# Changing a minibinder against a cyanovirin-N domain

The target is a cyanovirin-N domain-containing protein from the fungal order Magnaporthales, possibly just one domain of it. The site includes Y44, D62, W65, a loop around N79 and the stretch from H131 to C153. The binding effects described here may be plausible, but they and the structures are computed, not measured.

Target: MLPKPTAVLPLLLCLAAAAPQPATLLRRSYTRSCDGCALSDTHYLHCYCWSAGGRRVETEIDLDWCVTNSGGELAPKANGAFSKSCSHERWDEGTTNVLVAYCGDGRGGARDSKLDLNDFVHNSNGILSCHGIAGVEGRVPGGPNCPHPHTTC

Starting binder, 64 residues: MTAEELLAEMREVLRDAGDMSAAEIEKHIKKFKKEAAKLGGMTSKEEKTFKTFLQNLRVLAAEK

The binder meets the site with helices 1 and 3. Each mutant is compared with the parent, the best design so far.

## E5N/L60E

Binder E5 grazes target P149, and L60 packs against N79 and I133. Is E5N/L60E predicted to bind less well than the parent?

Yes, less well. E60 hydrogen-bonds to N79 but leaves I133, and N5 has no steady partner. The polar bond may not repay the lost hydrophobic packing.

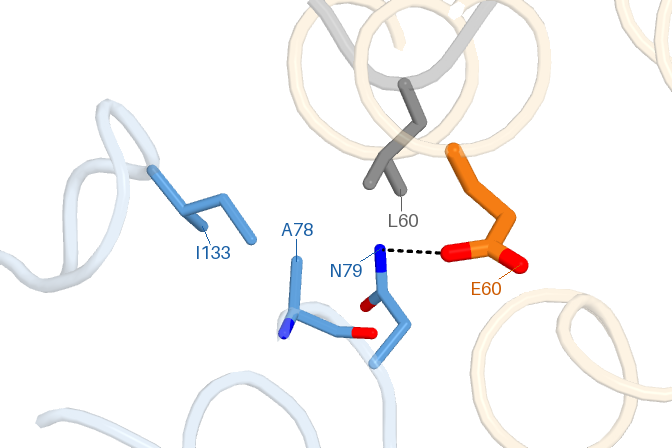
L60E beside target A78, N79 and I133, with the old side chain gray, the new one orange and target residues blue. In every panel, a dashed line is a polar contact in that particular model; a bond that most other predictions lack is treated as absent in the text.

## Q55N/E63M

In helix 3, Q55 has no steady contact and E63 brushes target A78 and H131. Might Q55N/E63M make a weaker binder?

Stronger, in fact, by prediction, and it becomes the parent. M63 packs against A78 and H131 while N55 stays free, so methionine's flexible, nonpolar chain is the likelier contributor.

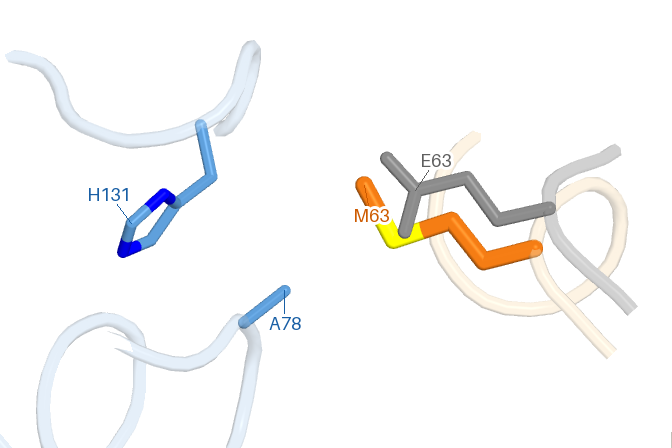
E63M with target A78 and H131.

## G18D/K45R/T49S/N56F

Binder G18 skims target N79, K45 holds C153 and T49 rests on P141. N56 packs against I133 and hydrogen-bonds to the A134 backbone. Should we count G18D/K45R/T49S/N56F as a downgrade?

Yes, a large predicted one, with no reliable placement on the target. Phenylalanine cannot make N56's hydrogen bond, though any of the changes could contribute.

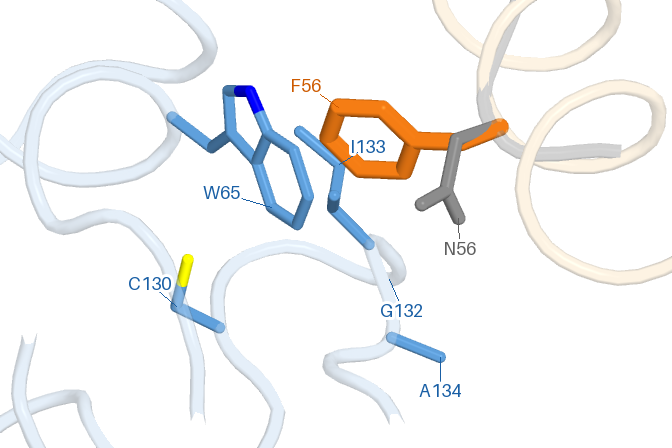
N56F overlaid on the parent's pose, near target W65, I133 and A134.

## R11A/N56R/V59H/M63Q

Binder R11 hydrogen-bonds to target Y44 and the P141 and G142 backbone. N56 holds I133 and A134, V59 grazes H131 through I133, and M63 lies against A78 and H131. Does R11A/N56R/V59H/M63Q bind less well?

Yes, far less well in the model, which finds no convincing complex. Removing the side-chain hydrogen bonds of R11 and N56 together probably loosens both helices.

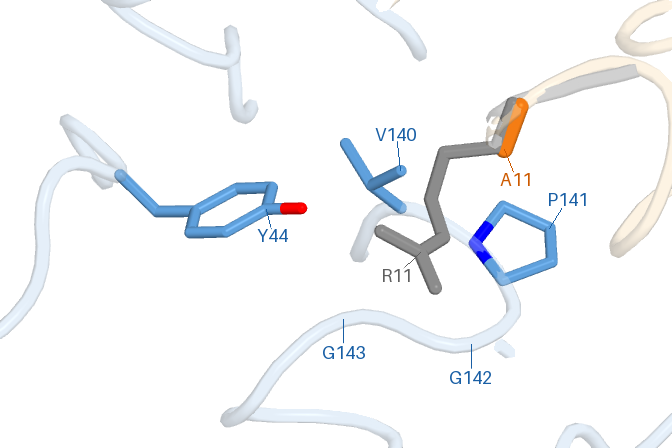
R11A overlaid on the parent's pose, near target Y44, V140, P141 and G142.

## E4L/N56Y

Binder E4 lies against target P149 and H150, and N56 against I133 and A134. Would E4L/N56Y weaken binding?

Yes, it is predicted to be much weaker, and its position is uncertain. Tyrosine may be too bulky to meet the backbone as asparagine does.

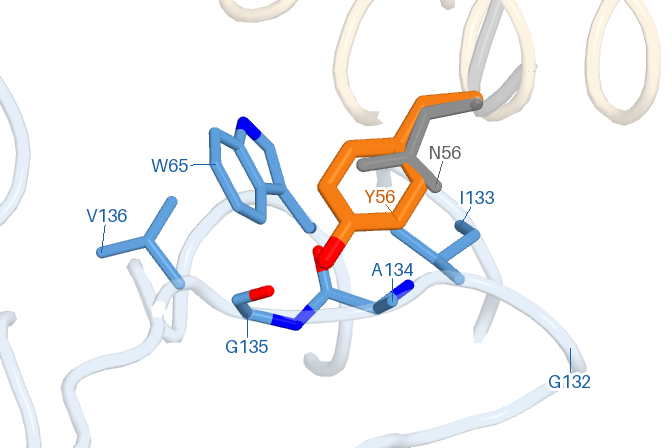
N56Y overlaid on the parent's pose, near target W65, I133 and A134.

## R11Q/L60H

Binder R11 reaches target Y44 and V140 through G142, while L60 covers N79 and I133. Is R11Q/L60H a step down?

Yes, a steep computed drop, without a dependable pose. Glutamine may fill less of arginine's space, and histidine may suit I133 less than leucine does.

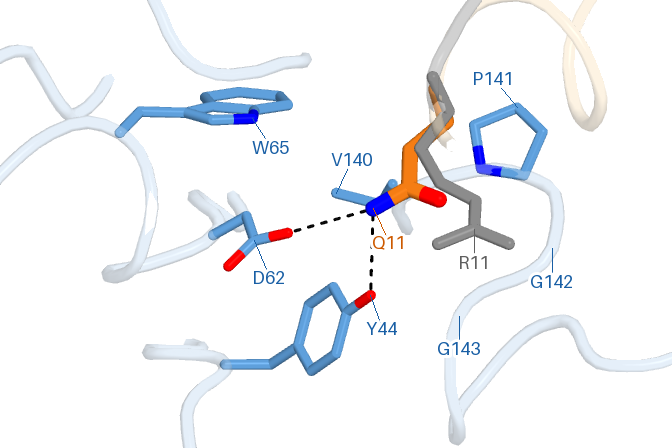
R11Q with target Y44, D62, W65 and V140 through G143.

## E4L/R11Y/L14I/L39I

In helix 1, E4 touches target P149 and H150, R11 bonds to Y44 and the loop backbone, and L14 packs against W65. Binder L39, in a loop, has no steady contact. Is E4L/R11Y/L14I/L39I expected to bind less well?

No, better, and it is the new parent. Y11 hydrogen-bonds to Y44 and D62 and packs against Y44, W65, V140 and G142. L4 meets P149 and T151, I14 keeps W65, and I39 stays free.

Tyrosine's ring and polar tip plausibly suit this mixed surface, though the changes share the credit. The gain comes despite binder R15 and D16 losing their salt bridges to target D64 and K84. It also points to N56Y as the earlier problem in E4L/N56Y.

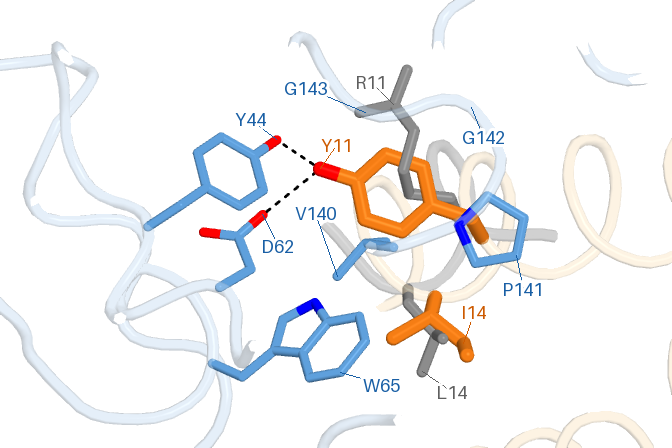
R11Y and L14I, with target Y44, D62, W65 and V140 through G143.

## I14E/N56D

Binder I14 packs against target W65, and N56 bonds to the A134 backbone. Could I14E/N56D be a weaker binder?

Yes, far weaker by prediction, with no trustworthy pose. Glutamate puts charge against an aromatic ring, and aspartate lacks asparagine's hydrogen-bond donor; either could be costly.

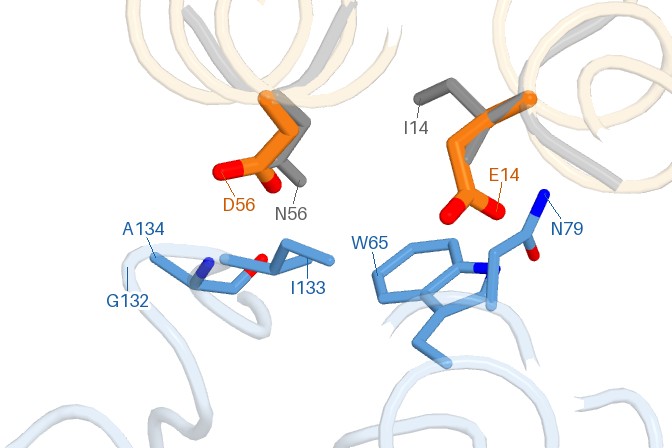
N56D and I14E overlaid on the parent's pose, near target W65, N79, I133 and A134.

## I14V/R15E

Binder I14 sits on target W65, and R15 now only brushes W65 and N79. Does I14V/R15E count as a downgrade?

Yes, a predicted downgrade. V14 keeps its contacts, but E15 lands near the acidic D62 and D64, making repulsion the likelier cause.

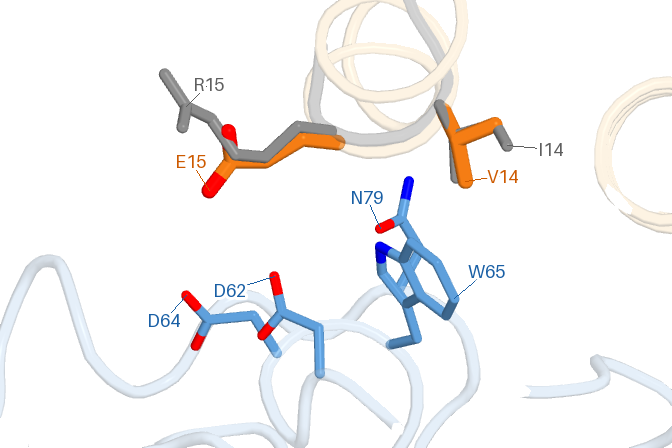
R15E and I14V, with target D62, D64, W65 and N79.

## T52V/N56Y

Binder T52 rests on target A134, the residue N56 bonds to. Does T52V/N56Y bind less well than the parent?

Yes, far less well as modelled, and it finds no clear seat. Valine is about threonine's size, so suspicion again falls on N56Y.

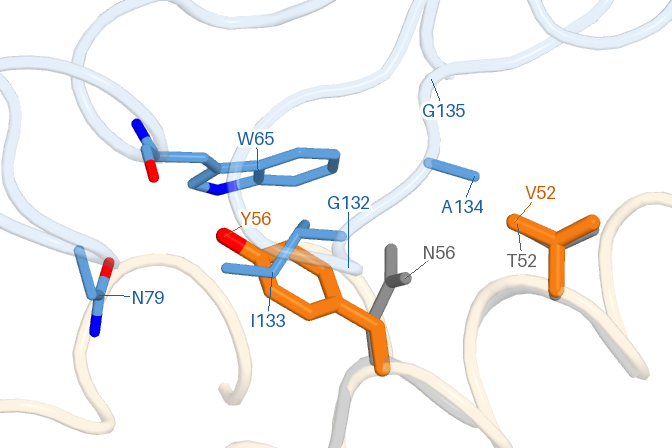
N56Y and T52V overlaid on the parent's pose, near target W65, N79, I133 and A134.

## E5L/K45L/T49M/L60V

Binder E5 now hydrogen-bonds to target H150. K45 touches E137 and bonds to C153, T49 skims V136 and P141, and L60 covers N79 and I133. Might E5L/K45L/T49M/L60V weaken the binder?

Yes, greatly, according to the prediction. L5 and L45 give up those hydrogen bonds, and V60 hardly reaches its partners. M49 packs against P141 while binder L7 and F53 lose it, suggesting that methionine crowds them out.

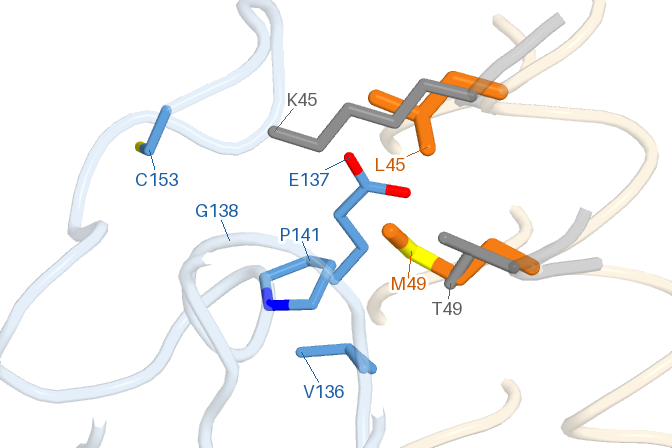
K45L and T49M, with target V136, E137, P141 and C153.

## E5W/N56R

Binder E5 bonds to target H150, and N56 to the A134 backbone. Should E5W/N56R be considered a downgrade?

Yes, a large computed one. W5 keeps its packing without the hydrogen bond. R56 trades A134 for W65 and N79, and binder L60 loses N79 and I133. The long arginine appears to displace useful contacts.

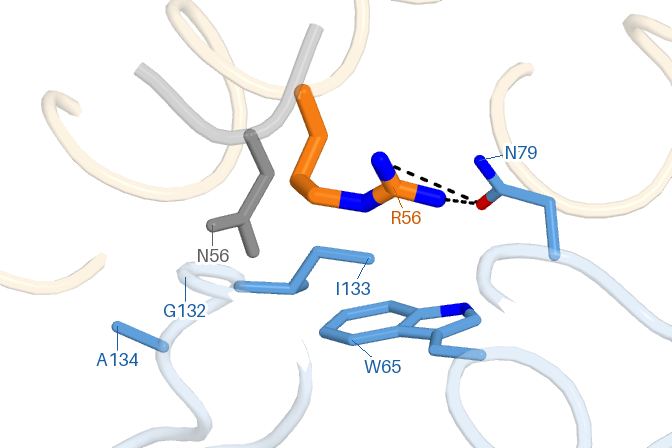
N56R with target W65, N79, I133 and A134.

## V13A/K45L

Binder V13 has no steady contact, while K45 packs against target E137 and bonds to the C153 backbone. Is V13A/K45L predicted to bind less well?

No, better, and both changes carry forward. L45 keeps E137 but loses C153, and A13 stays free, so the contacts don't explain the gain. The earlier drop with K45L probably came from its companion changes.

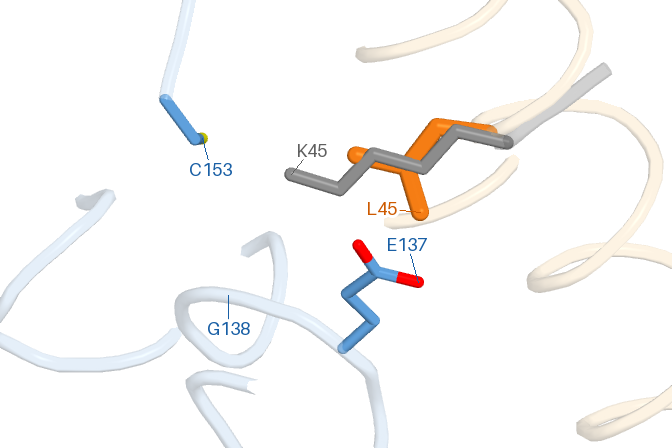
K45L with target E137, G138 and C153.

## L7Q/A17V/N55E/L60V

Binder L7 packs against target P141, and L60 against N79 and I133. A17 grazes N79, and N55 grazes G132. Would L7Q/A17V/N55E/L60V make a weaker binder?

Yes, much weaker in the model. Q7 still meets P141, V17 adds little and E55 has no steady partner. V60 again falls short, and binder Y11 loses its bonds to Y44 and D62. Poorer hydrophobic packing may shift the whole binder.

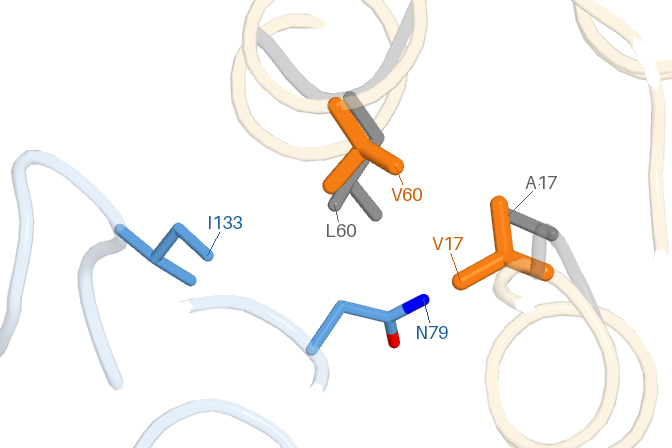
L60V and A17V, with target N79 and I133.

## L7P/L60K

Binder L7 covers target P141 from helix 1, and L60 covers N79 and I133 from helix 3. Is L7P/L60K a step down?

Yes, a large predicted one, with no settled pose. Proline likely disrupts the helix, and lysine brings charge to the nonpolar I133.

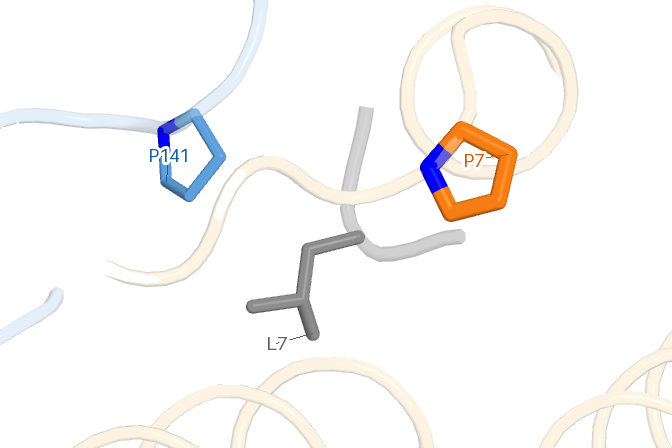
L7P overlaid on the parent's pose, beside target P141.

## E5H/L7Y/R15D/K48R

Binder E5 bonds to target H150, L7 rests on P141, R15 brushes N79, and K48 forms a salt bridge with E137. Does E5H/L7Y/R15D/K48R bind less well?

Yes, far less well by prediction. Y7 and R48 keep their partners, but H5 loses steady contact. D15 bonds to W65 yet sits near D62, so repulsion probably contributes again.

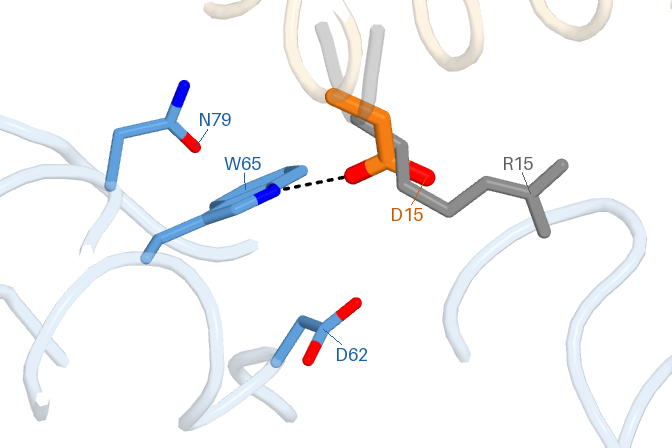
R15D with target D62, W65 and N79.

## L4T/E5D/N56V/M63R

Binder L4 and E5 hold target P149 through T152, N56 holds I133 and A134, and M63 touches A78. Could L4T/E5D/N56V/M63R weaken binding?

Yes, it is expected to be far weaker and cannot be placed reliably. Valine cannot replace N56's hydrogen bond, and the other changes may loosen both ends of the interface.

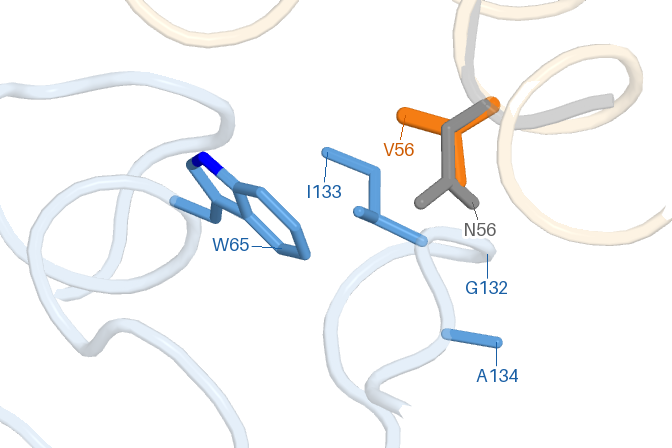
N56V overlaid on the parent's pose, near target W65, I133 and A134.

## Y11W/A17K

Binder Y11 bonds to target Y44 and D62 and packs against them, W65, V140 and G142. A17 skims N79. Should we call Y11W/A17K a downgrade?

Yes, a large predicted one. W11 keeps the hydrogen bonds but stops packing against Y44 and G142, and K17 has no steady partner. Binder F53 loses W65 and P141, and T49 loses P141, suggesting that the larger ring props the interface open.

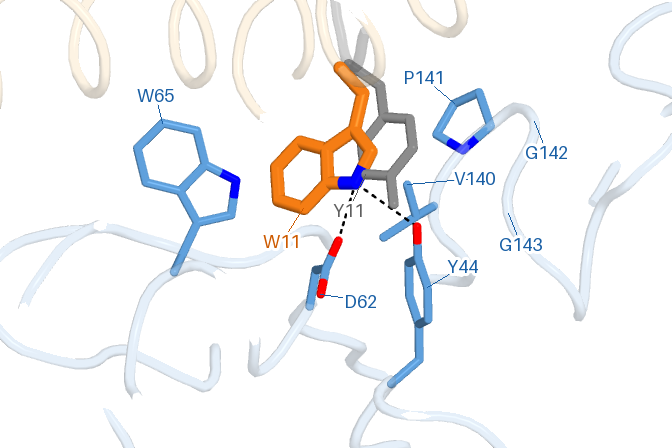
Y11W with target Y44, D62, W65 and V140 through G143.

## What this target wants

The best design is the V13A/K45L mutant, which also carries E4L/R11Y/L14I/L39I/Q55N/E63M. It has a confidently modelled interface and is predicted to bind far better than the start.

Final binder: MTALELLAEMYEAIRDAGDMSAAEIEKHIKKFKKEAAKIGGMTSLEEKTFKTFLNNLRVLAAMK

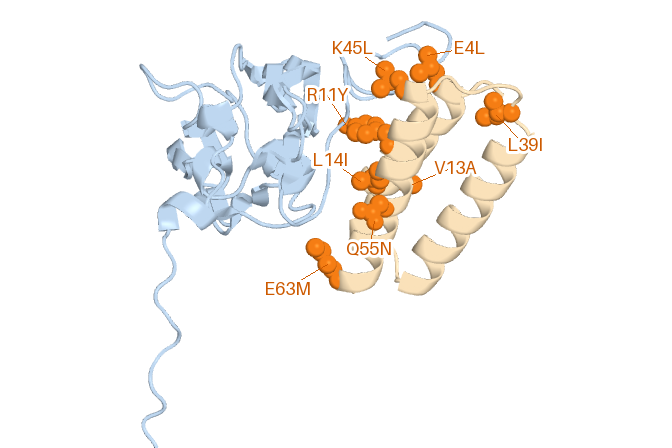
The final complex, with the target pale blue, the binder pale orange and side chains that differ from the start as orange spheres.

The predictions favor a snug nonpolar core with a few well-placed polar groups, though every mutant combines changes, so individual preferences are inferred. On binder helix 1, they favor tyrosine at 11, bonding to target Y44 and D62. Around it go leucines at 4 and 7 for P149 and P141, isoleucine or leucine at 14 for W65, and glutamate at 5 for H150.

On helix 3, they favor asparagine at 56 for the A134 backbone; every mutant replacing it fares far worse. Leucine at 60 covers I133, and methionine at 63 reaches A78. Binder F53 packs against W65, V136 and P141, flanked by threonines at 49 and 52, while L45 and the positive K48 meet E137.

The predictions argue against acids at binder position 15, proline in helix 1, short or polar replacements at 60, and extra bulk that displaces neighbors, as tryptophan at 11 and methionine at 49 appear to do.